# Editing a minibinder against a streptococcal DUF3284 protein

The target is a DUF3284 domain-containing protein from Streptococcus.

Target sequence: MEIIKTADVSITALFQVVTDSLKRDYHENTLKKLTDEAIVPGLNYIKTFGSSQQHQIKVVVENFDAPNQYVVSFHSNRGKQTISYHFKALEANKTLIAYAQDLQASDIFQKGNRFLMNTVFKKSIEKQTQAQLDALVMHAKDLDTSEKERQS

Starting binder sequence: SDEEEAERLIELASEAFDKFLDEGDKELVPLIKALLIELFGLDDPEEREFFSEFVEDFVEESYVIKETQSGVPDRKRKKQ

Predicted starting complex, target first:
Amino acid sequence: MEIIKTADVSITALFQVVTDSLKRDYHENTLKKLTDEAIVPGLNYIKTFGSSQQHQIKVVVENFDAPNQYVVSFHSNRGKQTISYHFKALEANKTLIAYAQDLQASDIFQKGNRFLMNTVFKKSIEKQTQAQLDALVMHAKDLDTSEKERQS
Amino acid sequence: SDEEEAERLIELASEAFDKFLDEGDKELVPLIKALLIELFGLDDPEEREFFSEFVEDFVEESYVIKETQSGVPDRKRKKQ
């Protein structure tokens, strides 16, 4: 799945929202604080889930090239899901956002995962992804507003 | 007709999945599984068991991934 949109926010604010999200999630799952210097390709941590916390997913930062690219993957016994953010500054307060989400299912789950993603749940996943990108833009606008007030 | 019933079951499953992604209500997972088992008319107990586990894992992984991506933006929005 791919989404391309233009947003009236700075590239720096967009990337900071993504960075803040990663730092928060890392801390919630490791109880450690993530510094900017520690965010490099290969950084990873485990999240647990399920009714009795019996399932695990490994989060891997595949690329972190501020302010233009953030690529993260989620690894489970079912496969690998990769989420990619690419940002390009068009103007100081106008940024192109390219979002991509790809699922590489394991051999035994590949057909079932592809069916659920592309048929039954496709519409809901697209709706949820659009809402997440809208929230990203909204929080980036808040950061841009705060930065302008600090500089005035 | 069978097509109208299938479309209704897909819509109900999709609505339940969408609500689960929004709210995290784990009671929606059994509903999604039951709707999809009915949609595909699975009669073999072994096929139903594999499919049920497959659907549950897919649905719960989708929630974890969504939660990971939206933790800071959603929380920051709610705090204002």
């Amino acid at each position: 799945m791919e989404i391309i949109k233009t947003a009236d926010v700075s590239i720096t604010a967009l990337f900071q929202v993504v960075t803040d999200s990663l730092k928060r999630d890392y801390h919630e799952n490791t109880l450690k604080k993530l510094t900017d210097e520690a965010i490099v390709p290969g950084l990873n941590y485990i999240k647990t889930f399920g009714s009795s916390q019996q399932h695990q997913i490994k989060v891997v930062v595949e690329n972190f090239d501020a302010p233009n690219q953030y690529v993260v993957s989620f690894h489970s016994n079912r496969g690998k899901q990769t989420i990619s953010y690419h940002f390009k500054a068009l103007e100081a307060n106008k940024t192109l956002i390219a979002y991509a989400q790809d699922l590489q299912a394991s051999d035994i789950f590949q057909k079932g995962n592809r069916f659920l993603m592309n048929t039954v749940f496709k519409k809901s996943i697209e709706k949820q992804t659009q809402a997440q990108l809208d929230a990203l833009v909204m929080h980036a606008k808040d950061l841009d507003t705060s930065e302008k007030e600090r500089q005035s | 007709s069978d097509e109208e019933e299938a479309e209704r079951l897909i819509e109900l499953a999709s609505e339940a999945f969408d609500k689960f992604l929004d709210e995290g209500d784990k009671e929606l997972v059994p509903l999604i599984k039951a709707l999809l088992i009915e949609l595909f008319g699975l009669d073999d107990p072994e096929e139903r068991e594999f499919f049920s586990e497959f659907v549950e894992d897919f649905v719960e992984e989708s929630y974890v991934i969504k939660e990971t991506q939206s933790g800071v933006p959603d929380r920051k929005r709610k705090k204002q």

All structures and binding effects described here were predicted by computation, not measured in a laboratory.

## Variant 1: I32Y, F54Y, R75Q

These edits were predicted to weaken binding greatly, so the starting sequence remained the working design. Binder Ile32, in helix 2, had rested on target Phe121, while binder Phe54, in helix 3, lay against target Arg78, Phe109 and Leu116. The binder's loop residue Arg75 had been near the like-charged target Arg24. The variant could not be placed reliably, leaving the cause unclear.

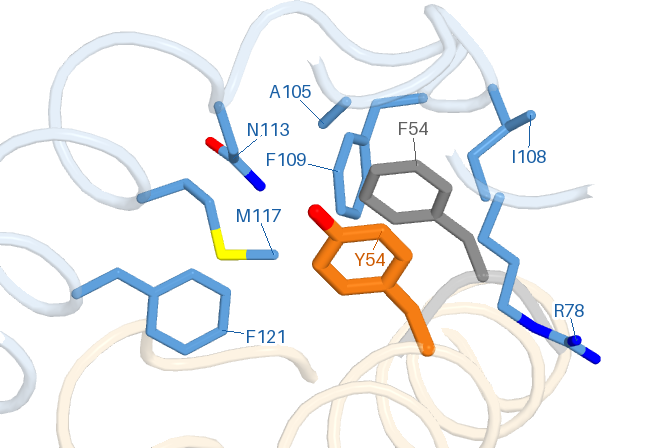
F54Y near target Arg78, Phe109 and Asn113, with the old side chain gray, the new one orange and target residues blue. The close-ups each come from a single predicted structure, whose polar contacts are dashed; the text counts only contacts that most of the models share.

## Variant 2: F40Q, V64P, I65F

The calculation strongly disfavored this set, and it was dropped. Binder Phe40 had touched target Phe115, while in helix 3 Val64 met target Lys47 and Phe49, and Ile65 met target Phe74 and Gln81. No trustworthy binding arrangement emerged. Proline lacks the backbone NH that a helix needs, making V64P a plausible cause.

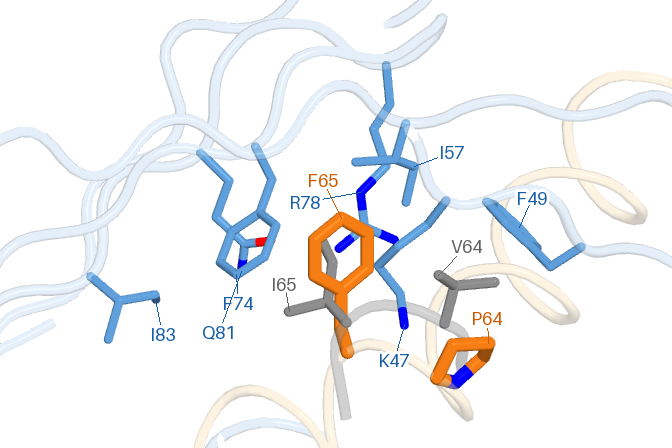
I65F and V64P near target Lys47, Phe49, Phe74 and Gln81.

## Variant 3: S62Q, V72F, P73D

This variant came out ahead in the prediction and became the working design. In helix 3, Ser62 had no lasting partner, whereas the longer glutamine hydrogen-bonded to target Gln81. In the binder's loop, Phe72 lay on target Ala135 instead of valine's partner Ser21, and Asp73 gave up proline's faint contact with target His139. Either new contact may have helped.

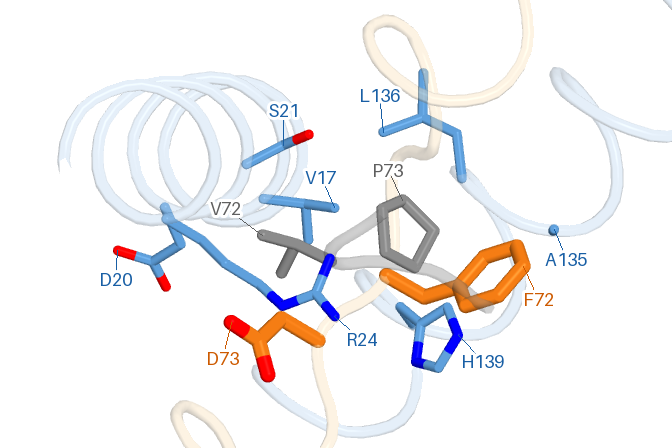
V72F and P73D near target Ser21, Ala135 and His139.

## Variant 4: S14D, D57E, S70F

Predicted binding tightened, and all three edits were carried forward. In helix 1, Ser14 had only grazed the target, but aspartate formed several hydrogen bonds with target Ser124, replacing those from binder Asp18. Glu57 kept the salt bridge to target Arg78 while losing a hydrogen bond to His55. The binder's previously unengaged loop position 70 now set a ring against target Tyr85, Gln132 and Leu136, probably burying useful nonpolar surface.

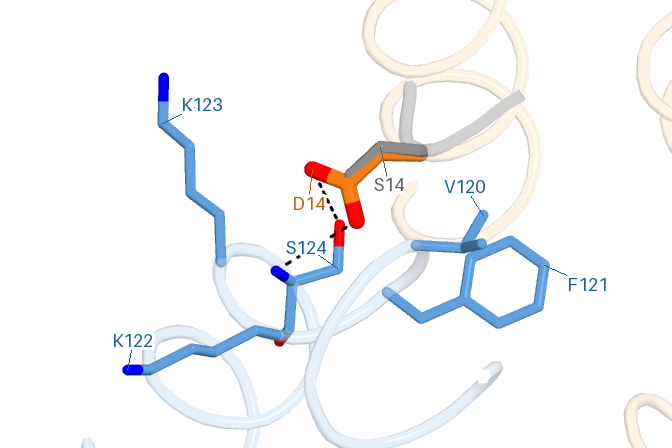
S14D beside target Val120 through Ser124.

## Variant 5: D14N, L21F, R75T

This combination fell far behind the working design in the prediction and was discarded. Binder Asn14 bonded to the backbone of target Val120 and Ser124 but lost aspartate's bond to the serine side chain. Binder Phe21 touched target Gln128 as leucine had, and position 75 stayed unengaged. A charged carboxylate may suit the serine hydroxyl better, though binder Thr68 also lost its bond to target Lys47.

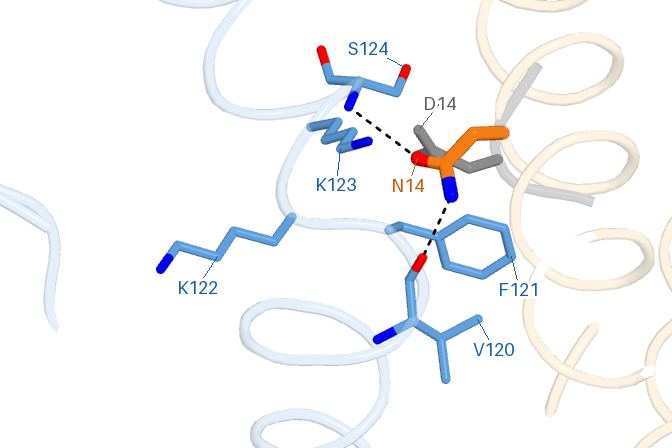
D14N beside target Val120, Phe121 and Ser124.

## Variant 6: F40D, F54Y

Predicted binding was about unchanged, and neither edit was kept. Binder Asp40 abandoned target Phe115. Binder Tyr54 retained most of phenylalanine's packing and added hydrogen bonds to target Arg78, Asn113 and the Phe109 backbone. The effects may have cancelled, but F54Y alone seems unlikely to explain variant 1.

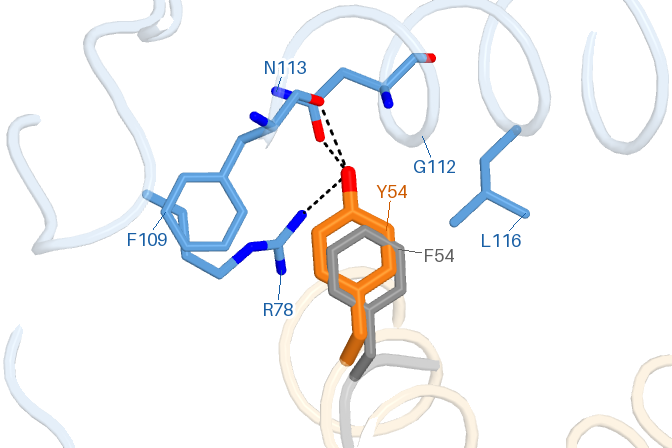
F54Y among target Arg78, Phe109, Asn113 and Leu116.

## Variant 7: F54M, I65P, F70V

The variant was predicted to bind far more weakly and was set aside. Of the broad patch that binder Phe54 had covered, methionine reached only target Asn113. Binder Pro65 lost isoleucine's contacts with target Ile57 and Phe74, and may have distorted helix 3. Binder Val70 kept target Tyr85 but traded Gln132 and Leu136 for Val17, Val18 and nearby residues.

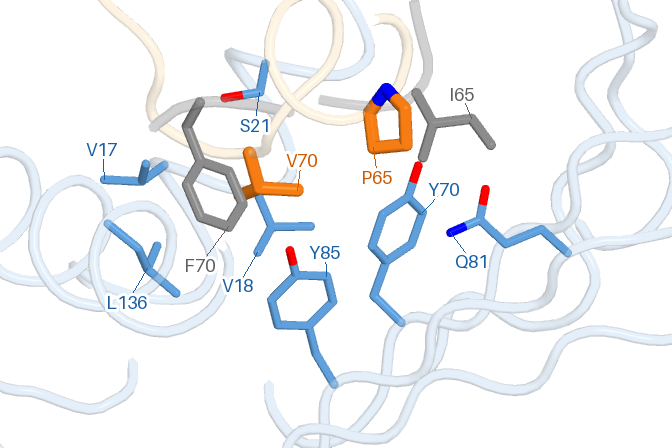
F70V and I65P near target Val17, Val18, Gln81 and Tyr85.

## Variant 8: D14E, Q62Y, R75W

These edits diminished predicted binding and were not adopted. Binder Glu14 bonded to the backbone of target Lys123 and Ser124 but, like asparagine, missed the serine side chain, suggesting that length matters as well as charge. Binder Tyr62 exchanged the Gln81 hydrogen bond for contact with target Ile125, and Trp75 newly reached target His139.

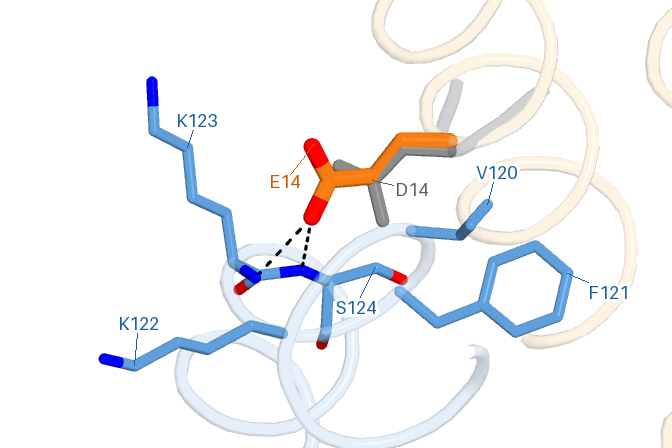
D14E beside target Phe121, Lys123 and Ser124.

## Variant 9: A13G, F58G, D74S

The calculation disfavored this variant, so the working design stood. Binder Phe58 had pressed against target Asn113, Leu116, Met117 and Phe121, and glycine left this largely hydrophobic patch almost untouched. Binder positions 13 and 74 contributed little contact before or after. The missing ring is the likeliest cause, although both glycines could also have loosened their helices.

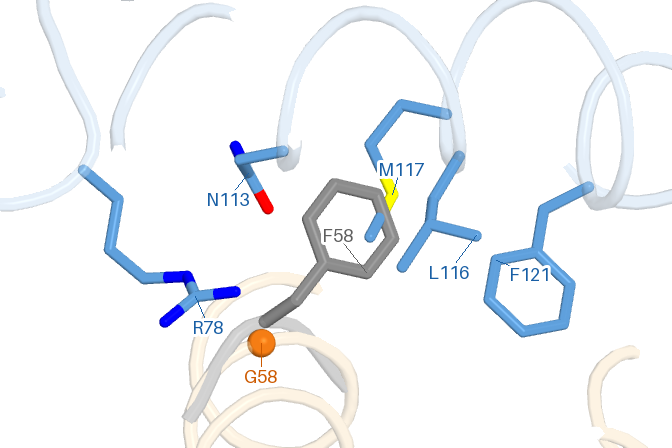
F58G facing target Asn113, Leu116, Met117 and Phe121.

## Variant 10: E57Y, Q69Y

This pair finished level in the prediction and was not kept. Binder Tyr57 gave up the salt bridge to target Arg78 but added contact with Phe49 and Ser76 and a hydrogen bond to Asn77. Binder Tyr69 kept target Ile83 while losing Gln132 and glutamine's hydrogen bond to Tyr85. New packing may have offset the polar losses.

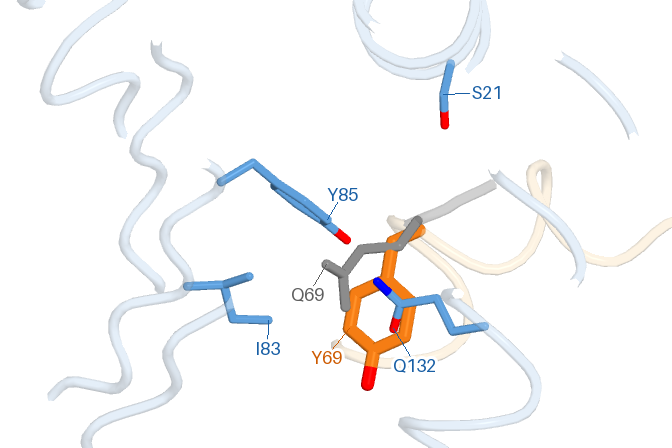
Q69Y near target Ile83, Tyr85 and Gln132.

## Variant 11: F58M, I65H, F70L

Binding was predicted to weaken, and the edits were dropped. Binder Met58 reached the same partners as phenylalanine, though perhaps less snugly. Binder His65 gained a hydrogen bond to target Gln81 but lost Ile57. Binder Leu70 kept target Leu136 and gained Tyr70, but left Tyr85 and Gln132. Poorer filling of nonpolar sites may explain the result.

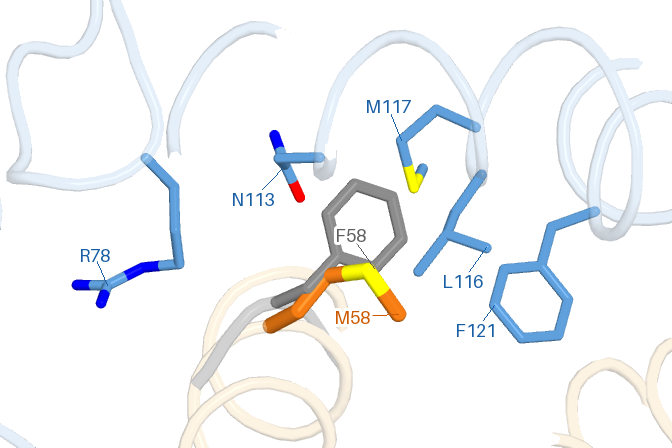
F58M facing target Asn113, Leu116, Met117 and Phe121.

## Variant 12: F54Y, E57D, E67M

The calculation showed no real preference, leaving the working design in place. Binder Tyr54 again added hydrogen bonds to target Phe109 and Asn113. The shorter Asp57 bonded to target His55 but lost the Arg78 salt bridge, and Met67 dropped glutamate's marginal contacts. Either aromatic ring appeared acceptable at binder position 54.

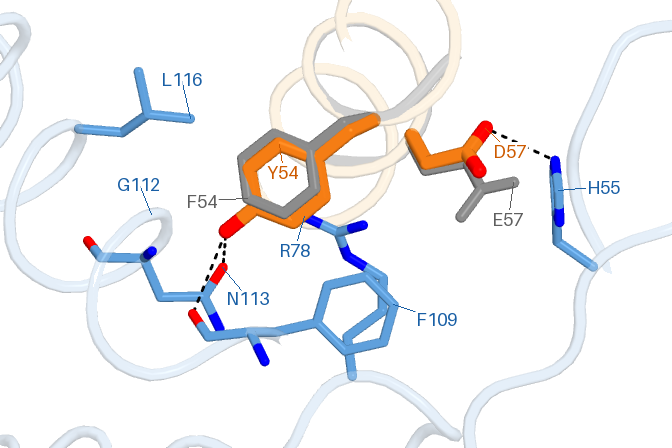
F54Y and E57D near target His55, Arg78, Phe109 and Asn113.

## Variant 13: T68Y, D74H

These edits made little difference to predicted binding and were not retained. At the end of helix 3, Tyr68 lost threonine's hydrogen bond to target Lys47 but bonded to target Tyr70 and Ser21 and added packing on Leu22 and Val72. Binder His74 only brushed target Arg24. Losses nearby, including binder Gln69's bond to target Tyr85, may have balanced the gains.

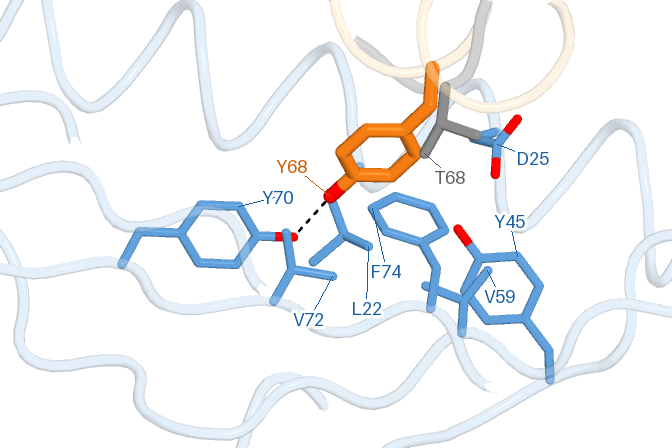
T68Y among target Leu22, Asp25, Tyr70, Val72 and Phe74.

## Variant 14: E61D, Q62Y

Predicted binding held steady, and the working design was unchanged. Binder Asp61 kept the hydrogen bond to target Ser76 and added one to His55, while losing Phe49. Binder Tyr62 again swapped target Gln81 for Ile125. This tolerance suggested that Q62Y was not the main problem in variant 8.

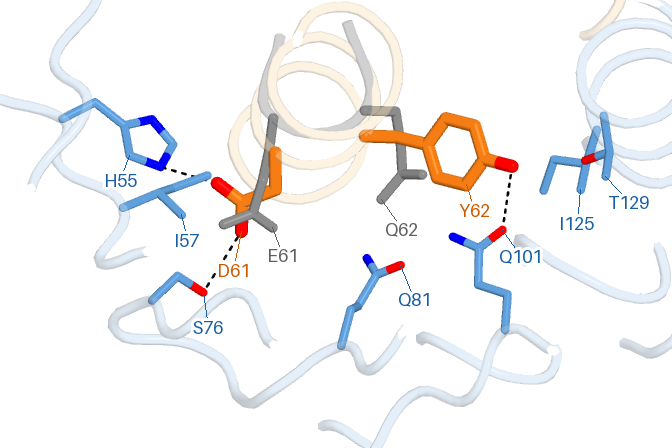
E61D and Q62Y near target His55, Ser76, Gln81 and Ile125.

## Variant 15: K66D, E67Y, Q69Y

This set came out behind in the prediction and was discarded. Binder Lys66 had hydrogen-bonded to target Gln128, which the short aspartate scarcely reached. Binder Tyr67 remained peripheral, while Tyr69 traded its Tyr85 hydrogen bond for wider packing that included target Tyr70, Val72 and Phe74. Since Q69Y had been tolerated before, the shortening and charge reversal at position 66 may have been costly.

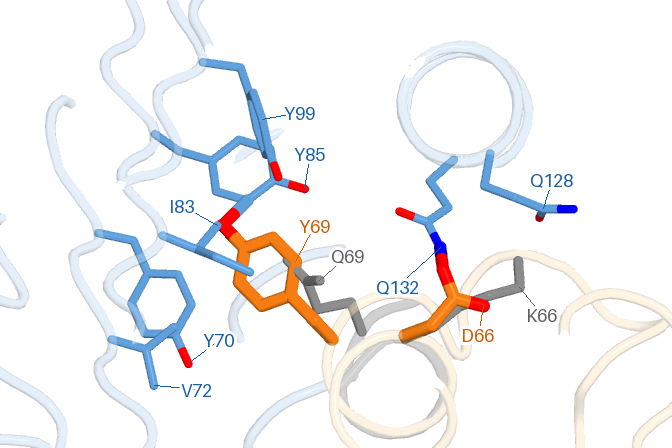
Q69Y and K66D near target Tyr70, Ile83, Tyr85 and Gln128.

## Variant 16: E60I, E67Q, Q69Y

The variant was neither favored nor disfavored by the calculation, and was not adopted. Binder Ile60 added target His55 to its Phe49 contact, and Gln67 made no lasting contact. Binder Tyr69 again packed widely without bonding to target Tyr85. With Lys66 intact, this outcome fitted the suspicion about K66D without proving it.

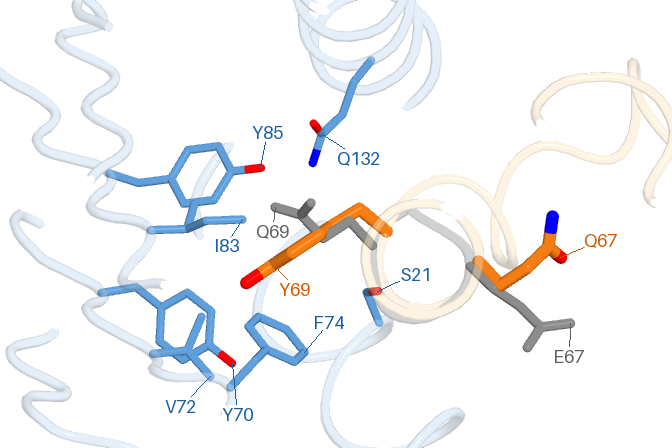
Q69Y and E67Q near target Tyr70, Phe74, Ile83 and Tyr85.

## Variant 17: I32F, F58M, T68N

Predicted binding dropped sharply, so these edits were abandoned. Binder Phe32 lost isoleucine's contact with target Phe121, and Met58 no longer reached target Met117. Binder Asn68 bonded to target Asp25 and Tyr45 instead of Lys47. Together with variant 1, this suggested that a ring fits poorly at binder position 32, though neither variant isolated that edit.

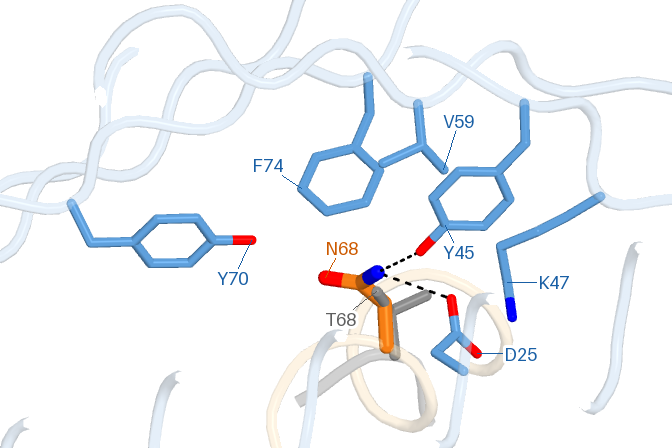
T68N near target Asp25, Tyr45, Lys47 and Phe74.

## Variant 18: A13L, D18Q, Q69I

The calculation strongly disfavored this combination, and it was not kept. Binder Asp18 had formed a salt bridge with target Lys127 and hydrogen bonds with Gln128, all of which neutral glutamine lost. Binder Ile69 touched target Phe74 and Ile83 but could not bond to Tyr85, and Leu13 remained marginal. Because variants lacking the Tyr85 bond had been tolerated, D18Q was the stronger suspect.

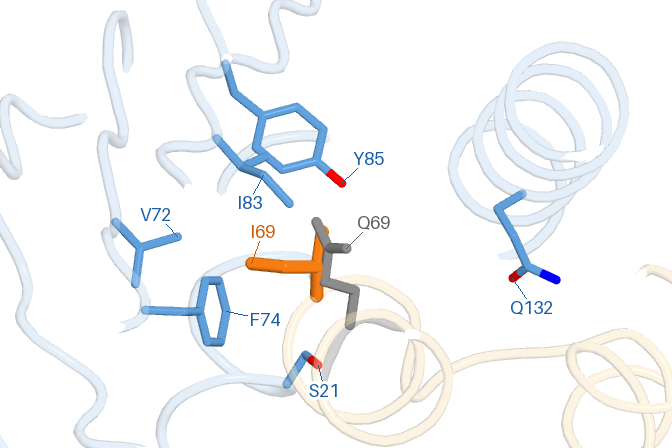
Q69I near target Phe74, Ile83 and Tyr85.

## Variant 19: F40I, R75M

These edits were predicted to boost binding and entered the working design. Binder Ile40 touched target Phe115 just as phenylalanine had, and Met75, like arginine, had no lasting partner. Elsewhere, the backbone of binder Phe70 gained a hydrogen bond to target Gln132, while contacts with target Arg78 and Asn113 thinned. These small shifts did not clearly explain the gain.

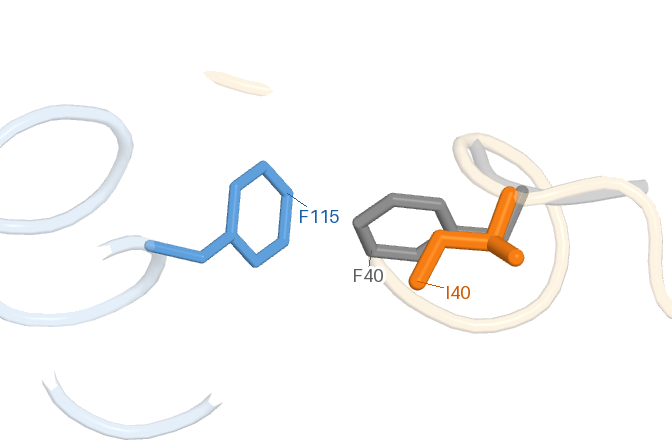
F40I beside target Phe115.

## What the predictions favor for this target

The best design was variant 19, which carried S14D, F40I, D57E, S62Q, S70F, V72F, P73D and R75M. It came out far ahead of the start in the prediction, with a confidently modelled interface.

Final binder sequence: SDEEEAERLIELADEAFDKFLDEGDKELVPLIKALLIELIGLDDPEEREFFSEFVEEFVEEQYVIKETQFGFDDMKRKKQ

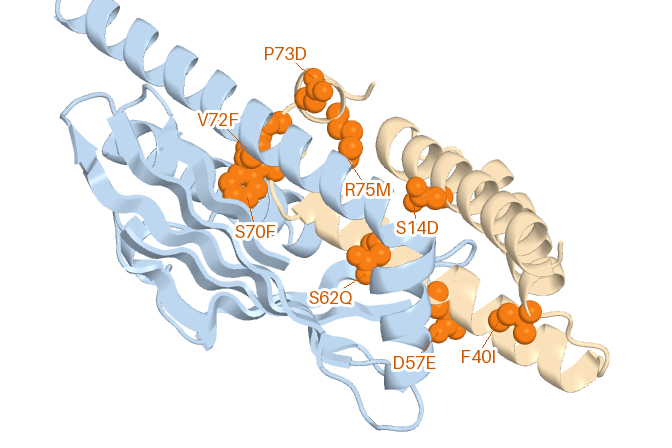
The final complex, with the target pale blue, the binder pale orange and side chains that differ from the start as orange spheres.

Edits always came in groups, so preferences at single positions are inferences. The predictions favored hydrophobic cover over the target's helical face from Phe109 to Ile125. Binder Phe17, Ile32, Phe58 and Val59 converged on target Phe121, Ile40 met Phe115, and either phenylalanine or tyrosine served at binder position 54. A second nonpolar region suited binder Ile65 against target Ile57 and Phe74, and binder Phe70 against target Val17, Val18, Tyr85 and Leu136.

Among polar contacts, the calculation favored aspartates at binder positions 14 and 18, facing target Ser124, Lys127 and Gln128, and lysine at 66 to reach Gln128. Binder position 61 bonded to target Ser76 with either acid. Positions 57, 60, 62 and 67 were more forgiving, and tyrosine was tolerated at 68 and 69.

The changes to avoid, judging by the disfavored variants, were proline within helix 3, rings at binder positions 32 or 65, nonaromatic replacements at 54, 58 or 70, and loss of either aspartate at 14 or 18.